Biochemist: The target is an Immunity protein 63 domain-containing protein from Lachnospiraceae: MSESAALFRKGRYVTEKDLDIIINIFKDMKFVAGRKSELDEKDSGWVLSFVNDDWIKRWEGYYYQENGMDDNDHIIIYFYKNARDSFFEYIPSMKQYLPYYLLVDNMLRREKTLLEFLHRYFILFPEDVFWGDYFYTKDDIDKVYAKVPWNENWCYEDPKTF

The starting minibinder is: HEPLDPPAFLREVRSALDSASREFPGDPALQRLIEHIRKQADGAEASGDSQDFAILYLLHARLLEAVEEAERKRAQ

Modelled complex:
Amino acid sequence: MSESAALFRKGRYVTEKDLDIIINIFKDMKFVAGRKSELDEKDSGWVLSFVNDDWIKRWEGYYYQENGMDDNDHIIIYFYKNARDSFFEYIPSMKQYLPYYLLVDNMLRREKTLLEFLHRYFILFPEDVFWGDYFYTKDDIDKVYAKVPWNENWCYEDPKTF
Amino acid sequence: HEPLDPPAFLREVRSALDSASREFPGDPALQRLIEHIRKQADGAEASGDSQDFAILYLLHARLLEAVEEAERKRAQ
Repeated sequence: MSESAALFRKGRYVTEKDLDIIINIFKDMKFVAGRKSELDEKDSGWVLSFVNDDWIKRWEGYYYQENGMDDNDHIIIYFYKNARDSFFEYIPSMKQYLPYYLLVDNMLRREKTLLEFLHRYFILFPEDVFWGDYFYTKDDIDKVYAKVPWNENWCYEDPKTF
Repeated sequence: HEPLDPPAFLREVRSALDSASREFPGDPALQRLIEHIRKQADGAEASGDSQDFAILYLLHARLLEAVEEAERKRAQ
């Protein structure tokens, strides 16, 4: 089971415009962005935490480790401004090696938030590909999103079975 | 429930960040996360905003999880 996951697009940088678009997608999901950090790596970019606004409003400064804080209330995303050969992966649907430009820190127990994000993301970027345990297209995400009850393990299963 | 004490919490977070950074200097992913959380801690301290502390609380939990994963990988 893979913990990290990535988005791929053809030879594109993540610009501040793309970052603003992603922040607005999360805002539509009622998630707020925390403080932006610059990446220390030579492949400069940003790191952002996205947090469920309802959780923030309910948080009263109590320590809740024992309550199994809902991991779906928080997700960390890395944005890479530049593609380099050292970050390439073969994307079967595109028949070429592409660099990832967006990395999800940890998809484990964040599968619902990730699905909500990708559904909205693929409306704007329908030709991008998501890499969980498999490669997932917009059509794959649409099938998972439409299913009731939703598949809790969607990002660990072969999309051919959707 | 024990209310958050901001100075004590900041000390706890920073101690965990420093310890993790020393323990896993060759783990680039963890070092990126550490730097991100350090910037959030600095921002929360400067602002005093409850939202910044709420986010820092979540990031601290994520740091502890990431350290456990790094420890497991090293043991293999």

Where do they meet?

Structural biologist: The binder's second and third helices cover target strands bearing Ser49, Val51 and His74, flanked by Arg35, Trp55 and Trp59. Its N-terminus lies against a tyrosine-rich target loop. All structures and effects here come from computational predictions assessed at the interface, not from measurements.

Biochemist: Round one changes the binder's glutamine 40 to leucine. What happens?

Structural biologist: Gln40 rests on target Arg35 and hydrogen-bonds to its backbone. The change is predicted to be tolerated. Leucine keeps the packing without the bond, which seems dispensable. The starting design remains our baseline, the best so far.

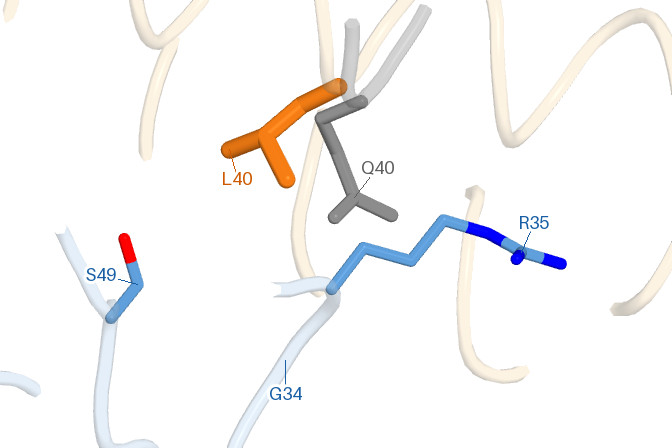
Glutamine 40 to leucine near target Arg35, with the old side chain gray, the new orange and target residues blue. Each close-up shows one of several predicted models, with close polar atoms joined by dashes; some don't hold up in repeat predictions, and the text doesn't count them.

Biochemist: What about glutamate 2 to arginine, proline 28 to glycine and aspartate 52 to serine?

Structural biologist: Glu2 grazes the target's tyrosine loop, Pro28 has no lasting contact, and Asp52 forms a salt bridge with target Arg35. The trio ranks better and becomes the baseline. Arg2 packs against target Tyr63 and pairs backbones with it, Ser52 hydrogen-bonds to Arg35, and Gly28 stays clear. Better loop anchoring may help, but no single change can be credited.

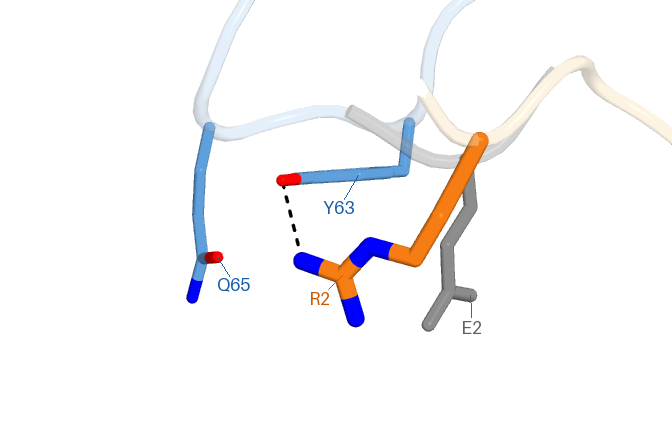
Glutamate 2 to arginine beside target Tyr63 and Gln65.

Biochemist: And alanine 29 to glutamate, arginine 32 to lysine and leucine 33 to tyrosine?

Structural biologist: All three original residues brush the target around Tyr78. This variant comes out far behind in the prediction. Glu29 finds no partner, Lys32 meets target Leu39 but approaches target Arg84, and Tyr33 presses on target Ile76. Charge repulsion or crowding could be responsible.

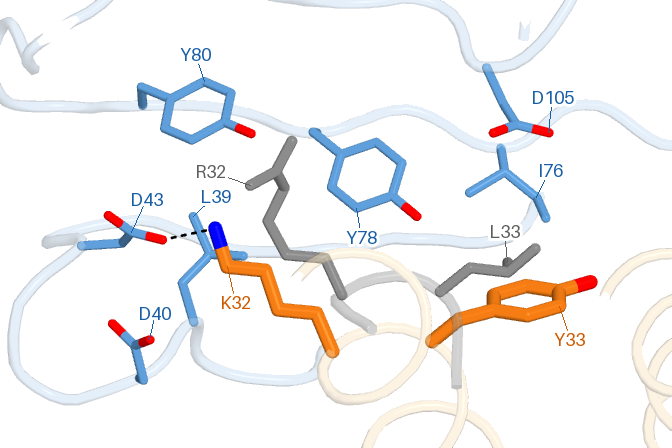
Arginine 32 to lysine and leucine 33 to tyrosine near target Leu39, Ile76 and Tyr78.

Biochemist: Next come serine 52 to aspartate, phenylalanine 53 to methionine and arginine 62 to aspartate.

Structural biologist: Ser52 bonds to target Arg35, Phe53 leans on target Trp59, and Arg62 pairs with target Asp105 near the target's Arg110. The set is predicted to be damaging. Asp52 regains its salt bridge, Met53 keeps the tryptophan contact, and Asp62 engages target His74 and Arg110. Binder Glu65 loses its bridge to Arg110, so the rearranged charges may cost more than they return.

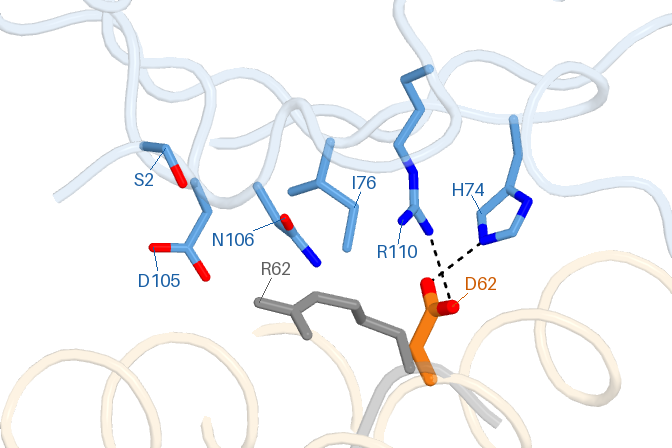
Arginine 62 to aspartate among target His74, Asp105 and Arg110.

Biochemist: How does lysine 39 to glutamine fare?

Structural biologist: Lys39, on helix two, hydrogen-bonds to the backbone of target Glu38. Glutamine is predicted to boost binding and joins the baseline. It keeps that bond and settles against target Ser37, while binder His36 gains a backbone bond to the same serine. The neutral amide probably fits this loop more closely.

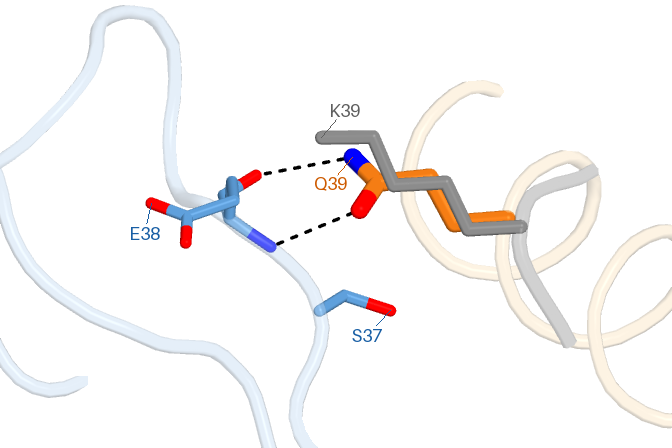
Lysine 39 to glutamine beside target Ser37 and Glu38.

Biochemist: And alanine 29 to leucine?

Structural biologist: Ala29 only skims target Tyr78. Leucine is predicted to be harmless, leaving the baseline unchanged. Its contacts remain glancing, so it probably buries little extra surface.

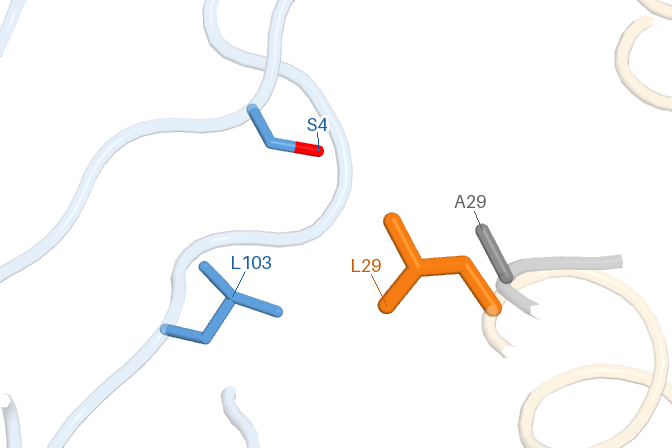
Alanine 29 to leucine near target Ser4 and Leu103.

Biochemist: What does leucine 58 to alanine do?

Structural biologist: Leu58, on helix three, nestles among target Val51, Trp55, Met69 and His74. The variant ranks about the same. Alanine reaches only Met69 and His74, and the contacts do not explain why the lost packing costs so little.

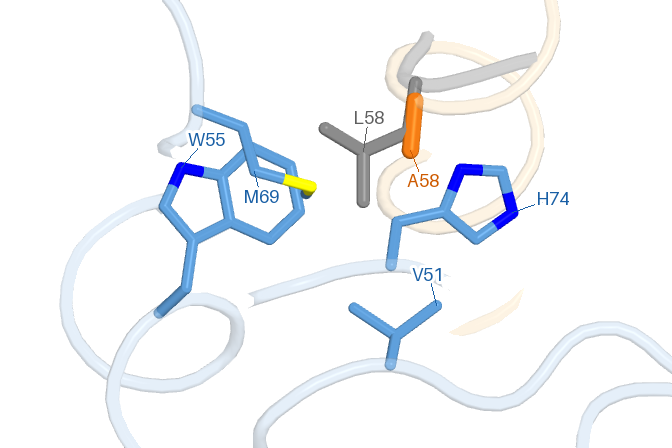
Leucine 58 to alanine among target Val51, Trp55, Met69 and His74.

Biochemist: Round eight changes serine 47 to tryptophan.

Structural biologist: Ser47 hardly reaches target Arg35. The prediction comes out level. Tryptophan lies against that arginine, but binder Gln40 stops packing there, perhaps an even trade.

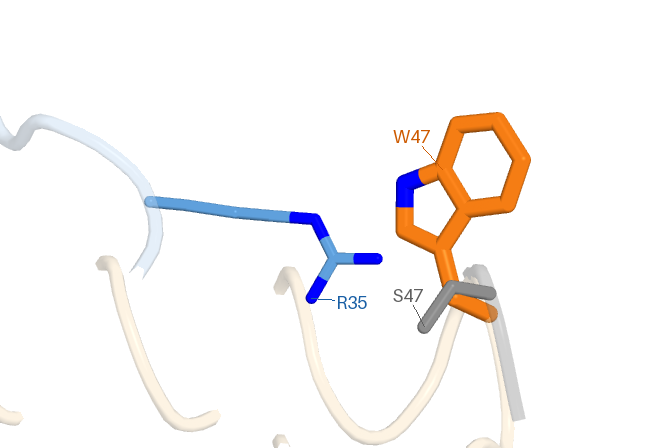
Serine 47 to tryptophan beside target Arg35.

Biochemist: What of glutamine 39 to tyrosine, alanine 54 to methionine and leucine 58 to tyrosine?

Structural biologist: Gln39 holds target Ser37 and Glu38, Ala54 sits against target Trp55 and Trp59, and Leu58 occupies the neighboring pocket. Together the changes are predicted to diminish binding greatly. Tyr39 reaches target Arg35, Met54 adds target Ile56, and Tyr58 bonds to target Asp73. However, binder His36 and Gln40 lose hydrogen bonds to Ser37, suggesting that the added bulk unseats helix two.

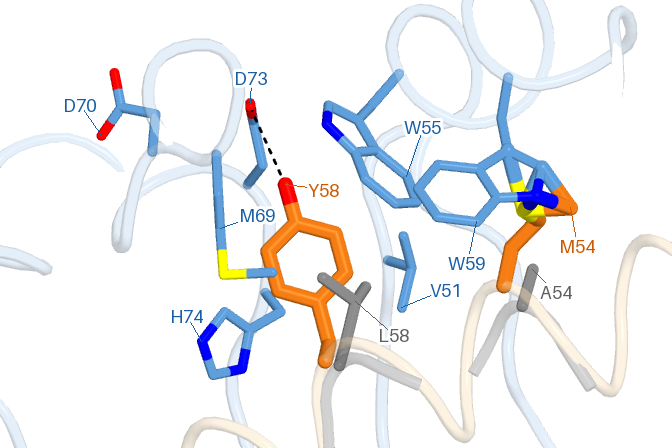
Leucine 58 to tyrosine and alanine 54 to methionine near target Trp55, Trp59 and Asp73.

Biochemist: And glutamate 12 to methionine?

Structural biologist: Glu12, on helix one, hydrogen-bonds to target Tyr63. Replacing it is predicted to be tolerated. Methionine makes no lasting contact, so that bond appears to matter little.

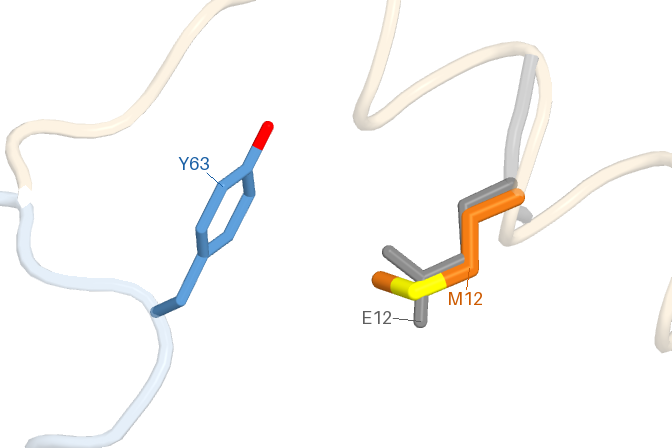
Glutamate 12 to methionine near target Tyr63.

Biochemist: How about histidine 1 to glycine?

Structural biologist: His1 rests against target Tyr62. The ranking hardly moves. Glycine merely brushes the loop, and a terminal side chain may be too mobile to contribute much.

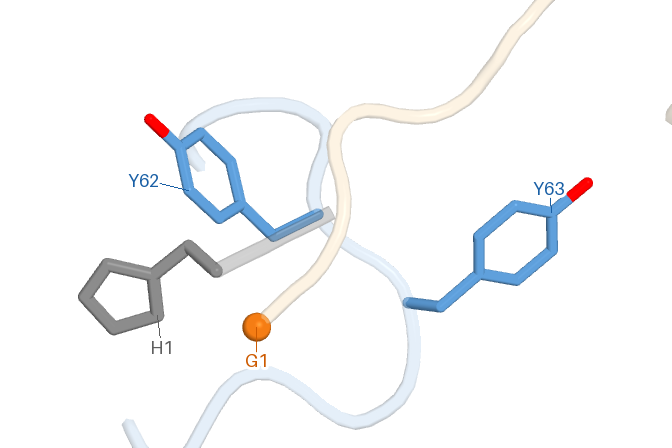
Histidine 1 to glycine beside target Tyr62 and Tyr63.

Biochemist: Next are serine 50 to lysine, tyrosine 57 to phenylalanine and lysine 73 to arginine.

Structural biologist: Ser50 grazes target Trp59, and Lys73 has no stable partner. Tyr57 contacts target Trp55, Trp59 and Tyr63 and bonds to the backbone of target Gln65. The combination is predicted to be harmless and is not kept. Lys50 bonds to the target backbone at Ile56 and Trp59, while Arg73 stays unengaged. Phe57 loses the hydrogen bond but touches both tryptophans and target Met69, so the ring may suffice, unless Lys50 compensates.

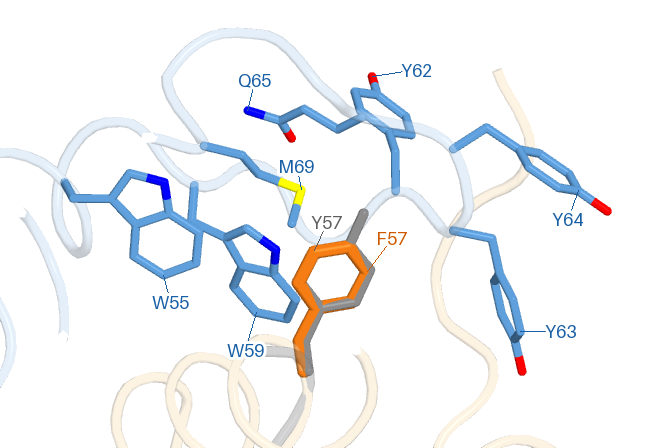
Tyrosine 57 to phenylalanine among target Trp55, Trp59, Gln65 and Met69.

Biochemist: What happens with leucine 59 to aspartate?

Structural biologist: Binder Leu59 lies against target His74 and Ile76. Aspartate comes out ahead in the prediction and enters the baseline. It hydrogen-bonds to target Ser49 and His74, while binder His36 now covers Ile76. The carboxylate likely satisfies polar groups on these strands that leucine cannot.

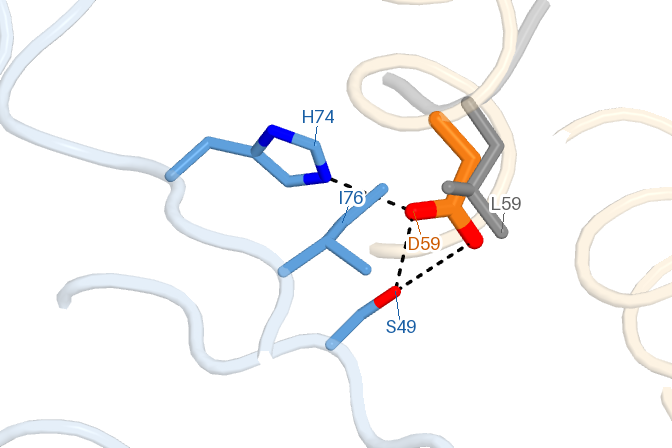
Leucine 59 to aspartate beside target Ser49, His74 and Ile76.

Biochemist: And alanine 29 to isoleucine, glycine 48 to valine and phenylalanine 53 to isoleucine?

Structural biologist: Ala29 skims target Tyr78. In this baseline, Gly48 bonds through its backbone to target Tyr62, which Phe53 also touches. The variant ranks no better or worse. Ile29 and Val48 lack steady partners, and Ile53 meets target Trp59, possibly offsetting the lost Tyr62 contacts.

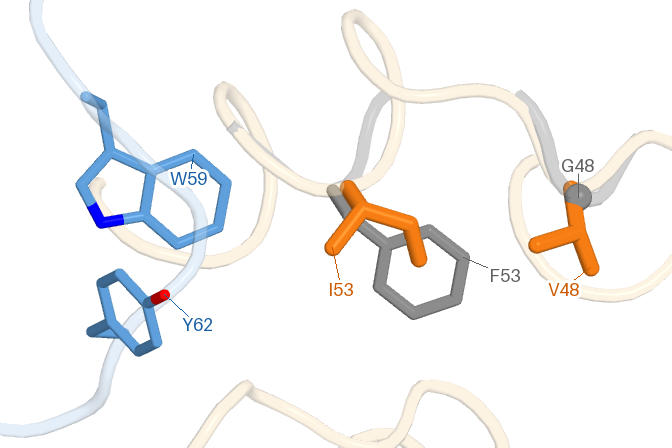
Phenylalanine 53 to isoleucine and glycine 48 to valine near target Trp59 and Tyr62.

Biochemist: What about serine 52 to aspartate, phenylalanine 53 to methionine and leucine 58 to asparagine?

Structural biologist: Ser52 bonds to target Arg35, Phe53 touches target Tyr62, and Leu58 sits in its pocket. The set is predicted to be tolerated, without gain. Asp52 bridges to Arg35, Met53 meets target Trp59, and Asn58, close to leucine in size, keeps the same neighbors. The first two changes also appear in round four, which points to Asp62 as the problem there, although the backgrounds differ.

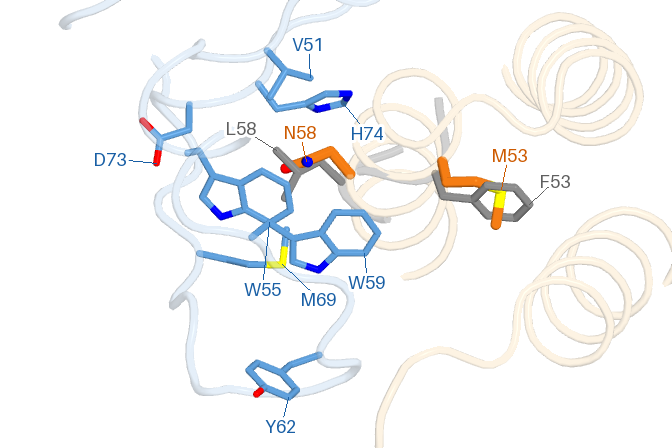
Leucine 58 to asparagine and phenylalanine 53 to methionine near target Trp55, Trp59 and His74.

Biochemist: And glutamate 65 to tyrosine?

Structural biologist: Glu65 forms salt bridges with target Arg109 and Arg110 but lies near target Asp71. Tyrosine comes out even in the prediction. It packs against Arg109 and hydrogen-bonds to it, which, with less repulsion, may balance the lost bridges.

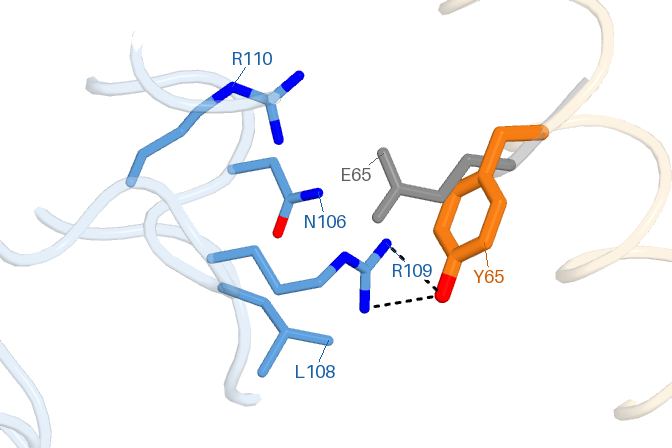
Glutamate 65 to tyrosine beside target Arg109 and Arg110.

Biochemist: Which design ranks best overall?

Structural biologist: The one from round thirteen, carrying Arg2, Gly28, Gln39, Ser52 and Asp59. It ranks far better than the start, with a confidently predicted interface: HRPLDPPAFLREVRSALDSASREFPGDGALQRLIEHIRQQADGAEASGDSQSFAILYLDHARLLEAVEEAERKRAQ

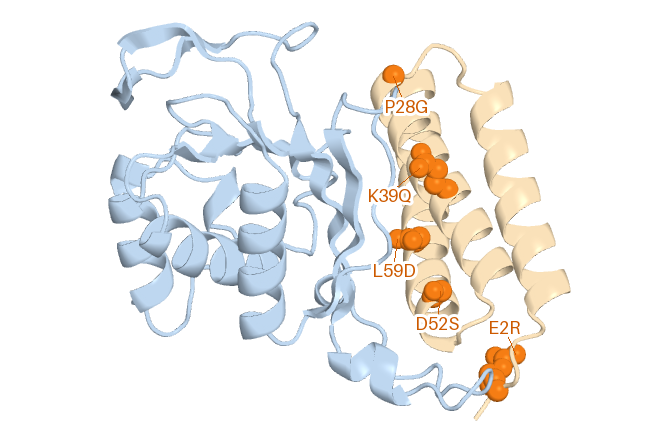
The final complex, with the target pale blue, the binder pale orange and side chains that differ from the start as orange spheres.

Biochemist: So what does this target want from a binder?

Structural biologist: The predictions favor compact polar side chains at its polar sites: glutamine at binder position 39 for target Ser37 and Glu38, and aspartate at 59 for target Ser49 and His74. Arg2, Gly28 and Ser52 are favored as a group. Binder His36, never varied, spans the strands and the Ser37 loop, while small Ala54 and an aromatic ring at 57 meet the target's tryptophans.

Binder position 53 accepts several hydrophobic residues, and 58 accepts leucine, alanine or asparagine. Extra hydrophobic bulk at 29 or 47 brings no predicted gain. The predictions argue against reversing Arg62's charge, enlarging 39, 54 and 58 together, or combining Glu29, Lys32 and Tyr33, though each warning rests on grouped changes.